The binding site on this lipocalin-like domain-containing protein from Flavobacterium mixes aromatic and aliphatic side chains with charged ones, across strands, loops and a helix. A nanobody must bury the greasy surfaces without stranding nearby charges away from water.

Target sequence: MLKSTGMRISHYLFCCSFFLLSCKKENKEQKSVFVKTWYDTEMDIPYMARLEINKDHTFKFVGGACTTSFHSDGNWIEKNDTLILNSVLPKECFQIHEFGKMCYSKEEIEKIRFTKTIADCEPKNEDSFENFKDEKFYLRNDSLVLKKDRKEKCTERKIVFFKYKKQR

Starting nanobody: QVQLQESGGGLVQAGGSLRLSCAASGSNFNFNTMDWDRQAPGKQRELVATITLGGRTNYADSVKGRFTISRDNAKNTVYLQMNSLKPEDTAVYYCNARLFLGFRASVEYWGQGTQVTVSS

Modelled complex:
């Protein structure tokens, strides 16, 4: 019993120090090519939007025009050449929309006022929440392009963000 | 299905007033924005006034101080009060309603239009 506590405690502390140094180095040096702010490329719709991909694995999506606004927040991962976004649903009442959905049936339009983060709630303002569900993007040159897992049959329009804010 | 119907147009002398109405039918929801646009013969359609569901308004410079947009959400109706009318206000006035469905998705509905003629 006497030989196990005094000396072994000192050697144990040395081993812990080595592990701590290794963890520190790995966390500081990694930065994804996706980490930046990406800007909407749409010219024919007055909405301006940006997608902020942060080093801490969070993202923020913000956009709108003078009569419309929308936002999202959540987390991202990178798998191979693919950026994958998932929203964290807010606890507040918002009108909620599926990010990247462009085709709506008549039935879906008639139900739009019931699509909320909290059932039967009343949103306090006109800002809406865009829900990213396993939304995948790939990089093509200086552009971040939404990968469609489903085809939007009503349109050939694509969702593309650019690494620089448009000056027009 | 969804129909917008304008009313209240007509002939009026310069300096006069008109009140336009646009009633939406065939929907059980309120629109995010409702607008009045106008088109004079040989000209492009232009936005005159807009109102959001929350009551925020915006006006074309040519009508500021003379025109007032309002809405009654219970009736799904938008109004345009036009005062101090000028001959250059002569146009077909269109009601427009927009429902926001999300980033890159909206639905837009137009009325048939109502003629406003302002004589000298």
């Amino acid at each position: 019993m006497l030989k196990s506590t005094g000396m072994r405690i000192s050697h144990y502390l040395f081993c812990c120090s080595f592990f701590l140094l290794s963890c520190k180095k790995e966390n500081k040096e990694q930065k994804s090519v996706f980490v930046k702010t990406w800007y909407d490329t749409e010219m024919d719709i007055p909405y301006m939007a940006r997608l902020e991909i942060n080093k801490d694995h969070t993202f923020k999506f913000v956009g709108g025009a003078c009569t419309t606004s929308f936002h999202s927040d959540g987390n991202w991962i990178e798998k191979n050449d693919t950026l994958i976004l998932n929203s964290v649903l807010p606890k507040e009442c918002f009108q909620i929309h599926e990010f990247g959905k462009m085709c709506y049936s008549k039935e879906e339009i008639e139900k739009i006022r019931f699509t909320k983060t909290i059932a039967d709630c009343e949103p306090k303002n006109e800002d809406s929440f865009e829900n990213f569900k396993d939304e995948k993007f790939y990089l093509r040159n200086d552009s971040l392009v939404l990968k469609k897992d489903r085809k939007e049959k009503c349109t050939e329009r694509k969702i593309v963000f650019f690494k620089y804010k448009k000056q027009r | 299905q969804v129909q917008l119907q304008e009313s209240g147009g007509g002939l009026v002398q310069a300096g006069g007033s008109l009140r336009l109405s646009c009633a939406a039918s065939g929907s059980n929801f309120n629109f995010n924005t409702m607008d009045w646009d106008r088109q004079a013969p040989g000209k492009q359609r232009e936005l005159v006034a807009t109102i959001t569901l929350g009551g925020r308004t915006n006006y074309a410079d040519s009508v500021k101080g003379r025109f007032t947009i309002s809405r009654d959400n219970a009736k799904n109706t938008v109004y345009l009060q036009m005062n101090s009318l000028k001959p250059e206000d002569t146009a077909v006035y269109y009601c427009n309603a927009r429902l926001f469905l999300g980033f890159r998705a909206s639905v837009e509905y137009w009325g048939q239009g109502t003629q406003v003629t302002v004589s000298s």

All structures and effects described here are computed predictions for the binding interface, not measurements. Residues are numbered sequentially along each chain, not by an antibody scheme. Mutations are always in the nanobody, and each mutant is built on and compared with the best design so far.

The first mutant carries L99Y and A105P in CDR3, where L99 rests against target I112 and A105 against target Y104. Predicted binding is far weaker, and no reliable pose emerges. Tyrosine may be too bulky here, or proline may distort the loop.

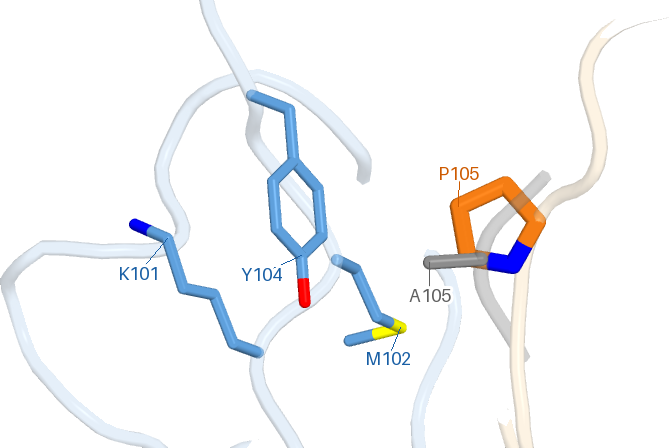
A105P near target K101, M102 and Y104, with the old side chain gray, the new one orange and target residues blue. Only one of the repeated predictions is pictured each time, with dashes for its possible hydrogen bonds; only those that persist from model to model count as bonds in the text.

R104I and S106V also alter CDR3. R104 forms salt bridges with target D40 and E42, while S106 has no steady partner. This mutant scores far below the starting design. I104 keeps nonpolar contacts and V106 meets target I45, but both salt bridges vanish and nanobody F100 leaves target F70 and H97. Added hydrophobic contact probably cannot replace the charge pairing.

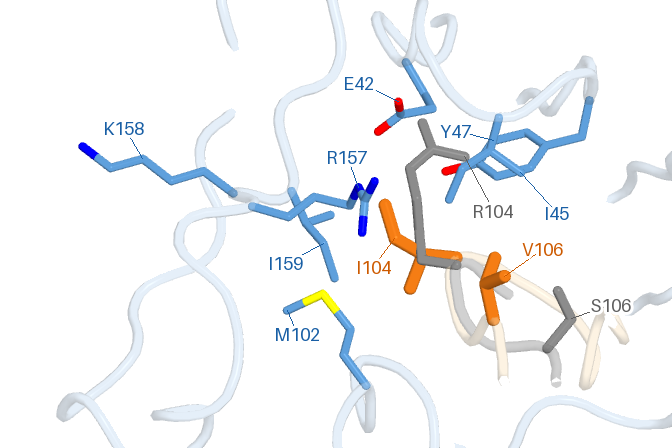
R104I and S106V with target E42, I45, M102 and I159.

R56K changes a CDR2 salt bridge partner of target E126. It comes with L101I in CDR3, where leucine lies against target Y104, I109 and I112 and its backbone hydrogen-bonds to target H97 and Y104. The result is a much poorer predicted binder. K56 finds no lasting contact and I101 retains only packing on target Y104, suggesting that shape matters even when charge and hydrophobicity are conserved.

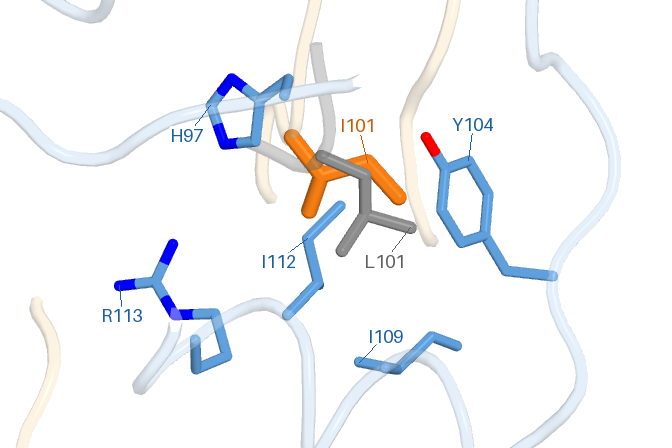
L101I with target H97, Y104, I109 and I112.

F100R replaces a CDR3 ring that sits against target T68, F70 and H97, and S106E charges an uninvolved position. Predicted binding is weaker. R100 gains a salt bridge to target E130, E106 only grazes target Y47, and nanobody T33 loses target T67. The cost may lie in placing glutamate near an already acidic site, but the pair cannot be separated.

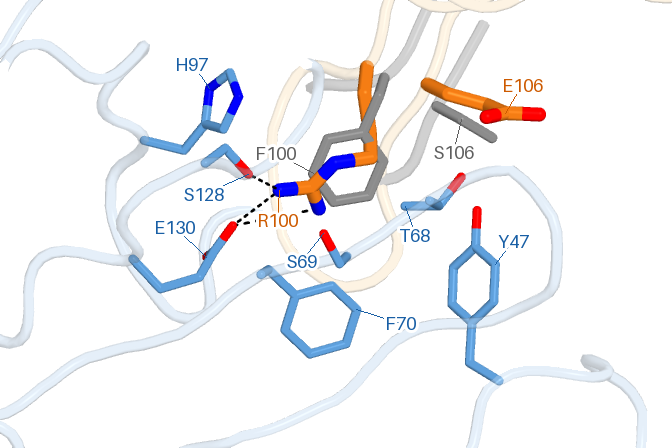
F100R and S106E with target Y47, T68, F70, H97 and E130.

N28Q and T52N follow. The backbone of N28 in CDR1 hydrogen-bonds to target R113, while T52 in CDR2 touches target T67 and hydrogen-bonds to target E126. The mutant scores about level with the starting design and is not kept. Both hydrogen bonds disappear, so they appear to contribute little.

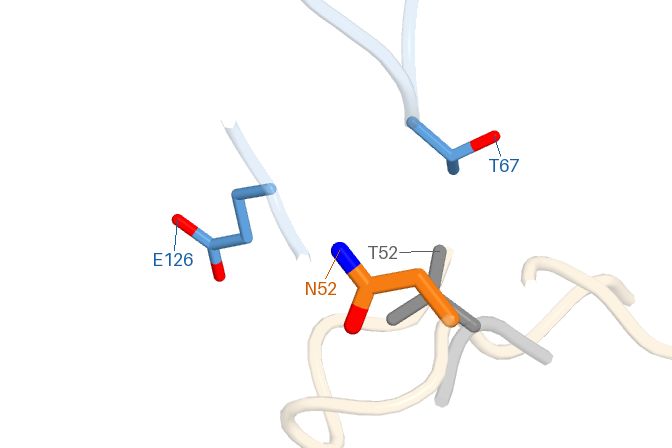
T52N with target T67 and E126.

T33G removes a CDR1 side chain that leans on target T67, and R98Q changes a CDR3 residue without a steady contact. This is a better predicted binder, and both mutations are carried forward. Q98 packs against and hydrogen-bonds to target T67, and nanobody L53 settles against target N125 and E126. Glycine may make room for the glutamine, though neither is tested alone.

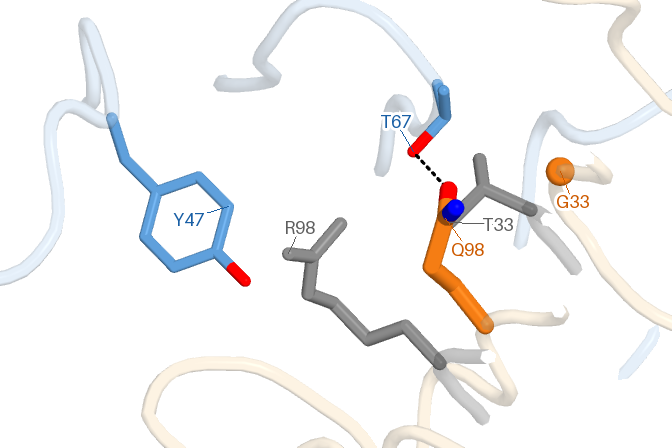
R98Q and T33G with target Y47 and T67.

L101Y and A105R enlarge two CDR3 residues, L101 lying against target Y104, I109 and I112, and A105 against target M102 and Y104. Predicted binding falls far below that of the best design so far, with no dependable pose. Crowding around target Y104 is a plausible cause.

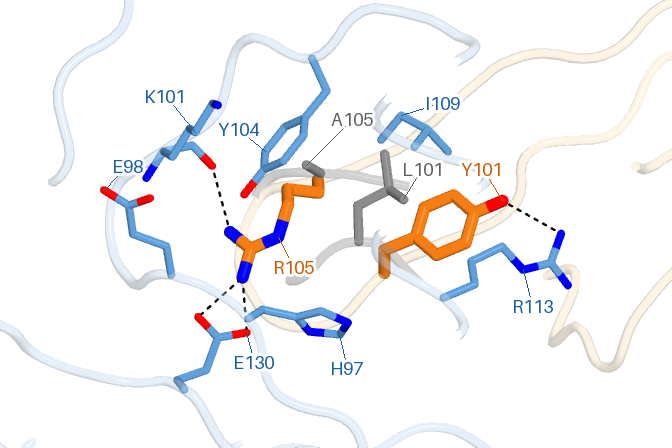
L101Y and A105R with target K101, Y104, I109 and R113.

F100R is next paired with N32S in CDR1. Here F100 contacts target Y47, T68, F70 and H97, and N32 only brushes target T67, T68 and E126. Predicted binding is stronger, and both mutations are kept. R100 hydrogen-bonds to target Y47 and, through its backbone, to target H97, while S32 remains peripheral. Arginine may suit this partly polar patch, but its earlier showing suggests that the effect depends on the accompanying residues.

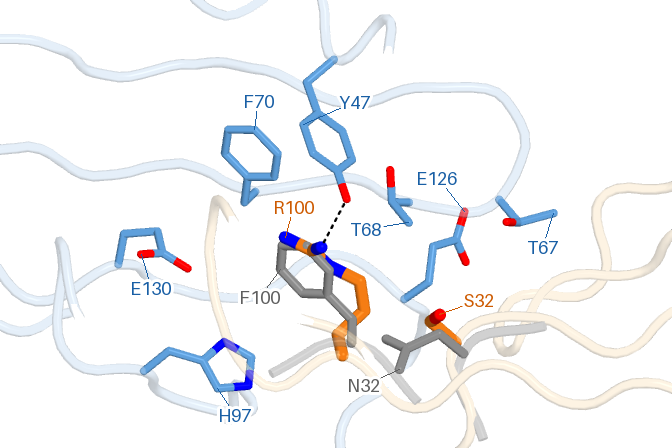
F100R and N32S with target Y47, T67, T68, H97 and E126.

S32D adds a charge where serine skims target T67, T68 and E126, and Q98S shortens the hydrogen-bond partner of target T67. The mutant scores below the best design so far. D32 forms a salt bridge with target R113, but S98 loses target T67 and nanobody L53 loses target N125 and E126. Serine is probably too short at position 98.

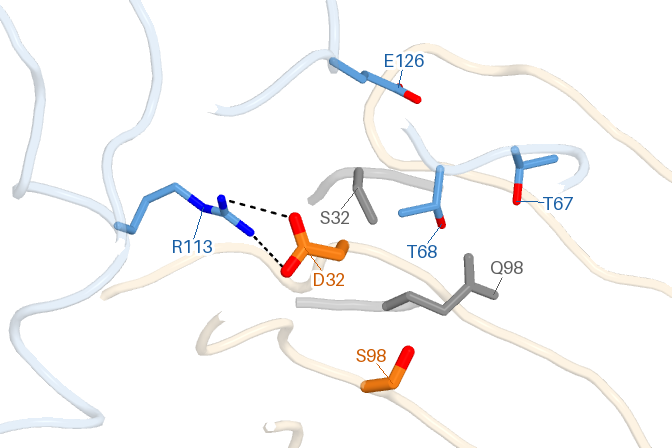
S32D and Q98S with target T67, T68, R113 and E126.

L101I is then combined with A105H. Both original residues press on target Y104, and L101 also reaches target I109 and I112. This is a poorer predicted binder. I101 loses target I109, H105 shifts to target M102, and the bond from nanobody Q98 to target T67 breaks. Isoleucine's branching or histidine's bulk may unseat the loop.

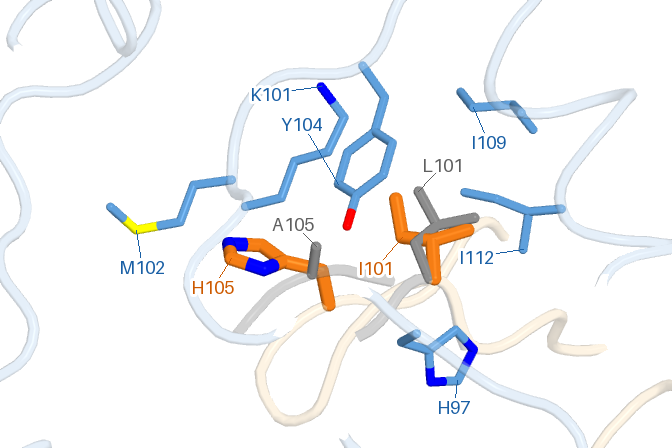
L101I and A105H with target M102, Y104, I109 and I112.

N30R and S32N change two lightly engaged CDR1 residues, N30 near target K116 and E122, and S32 near target T67 and E126. Predicted binding weakens. R30 pairs with target E122 and N32 stays marginal, while nanobody F29 and F103 lose packing on target E110 and E130, respectively. An exposed salt bridge may not repay those losses.

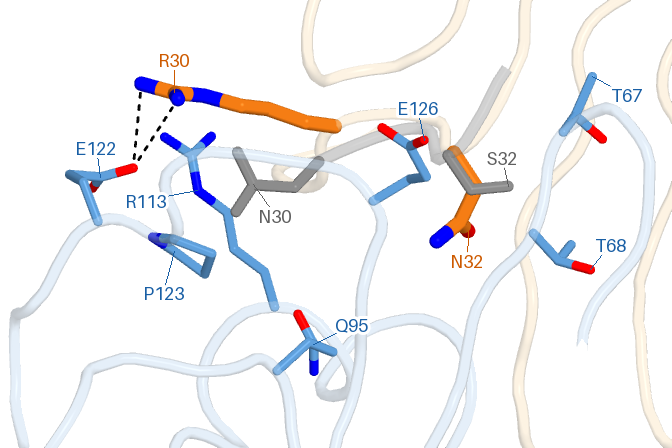
N30R and S32N with target T67, E122, P123 and E126.

S27N and S32R also lie in CDR1, where S27 hydrogen-bonds to target E110 and S32 makes only glancing contacts. The pair scores below the best design so far. R32 bonds to the backbone of target N125, E126 and D127, but N27 loses its partner, as does nanobody Q98. Accommodating the arginine may displace its neighbors.

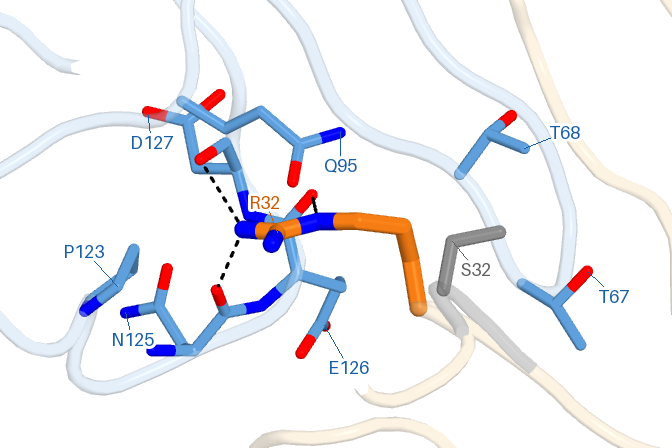
S32R with target Q95, N125, E126 and D127.

L53S and L99E make two leucines polar. L53 in CDR2 rests on target N125 and E126, and L99 lightly touches target I109 and I112. Predicted binding is much weaker, and the model finds no convincing pose. Lost packing or a charge beside the isoleucines could be responsible.

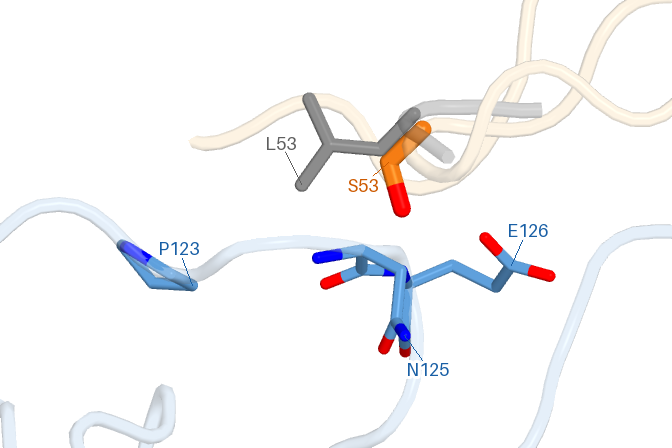
L53S, laid onto the earlier design's pose, with target P123, N125 and E126.

Q98H changes the partner of target T67, and F103I changes a CDR3 ring enclosed by target residues including A49, F61, F70, F99, I159 and F161. The mutant is a poorer predicted binder. H98 makes no steady contact, and I103 loses target D40, A49 and F161 and the backbone bond to target E130. Isoleucine likely underfills the pocket, although the lost bond at position 98 may also count.

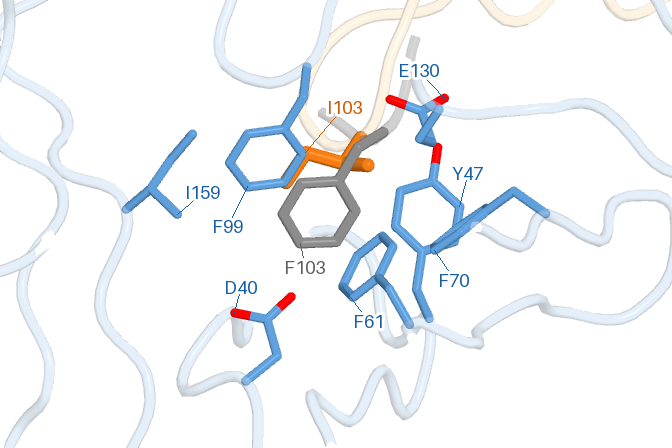
F103I with target D40, F61, F70, F99 and I159.

R56Y replaces the arginine that binds target E126 and the backbone of target C66, while L101M changes the leucine against target Y104, I109 and I112. This mutant scores far below the best design so far and yields no trustworthy pose. Tyrosine cannot form the salt bridge, and flexible methionine may fit less snugly.

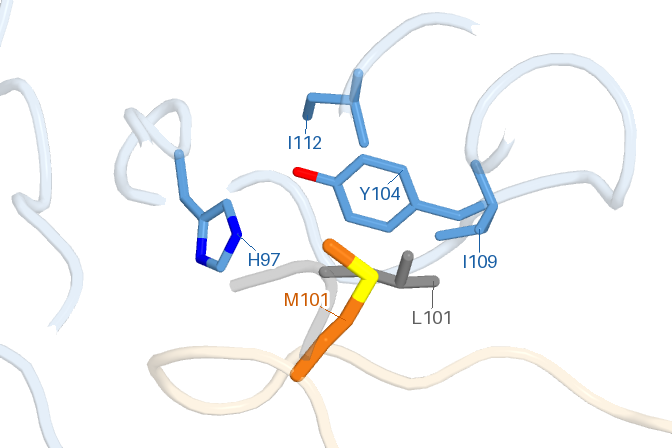
L101M with target H97, Y104, I109 and I112.

The best design overall carries N32S, T33G, R98Q and F100R. It is a better predicted binder than the starting nanobody, with a moderately confident interface.

Final nanobody: QVQLQESGGGLVQAGGSLRLSCAASGSNFNFSGMDWDRQAPGKQRELVATITLGGRTNYADSVKGRFTISRDNAKNTVYLQMNSLKPEDTAVYYCNAQLRLGFRASVEYWGQGTQVTVSS

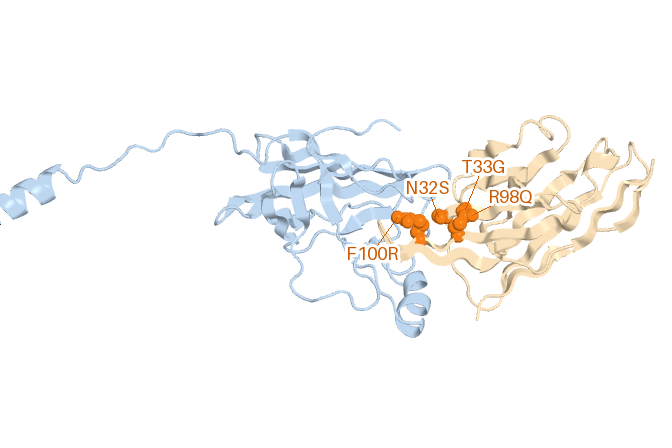
The final complex, with the target pale blue, the nanobody pale orange and side chains that differ from the start as orange spheres.

Because every mutant pairs two changes, single-position preferences remain inferences. The predictions favor a CDR3 with aromatic F103 filling the target's hydrophobic pocket, L101 against target Y104, I109 and I112, and positive R104 beside target D40 and E42. In CDR2, they favor R56 paired with target E126 and L53 packed alongside. Nanobody Q98 supplies a neutral hydrogen bond to target T67, accompanied by small residues at nanobody positions 32 and 33, and in that setting R100 suits target Y47. The predictions disfavor replacing nanobody R56, L101 or R104, even conservatively where tried, putting bulk or charge at nanobody positions 99 and 105, and gaining peripheral salt bridges at the expense of existing packing.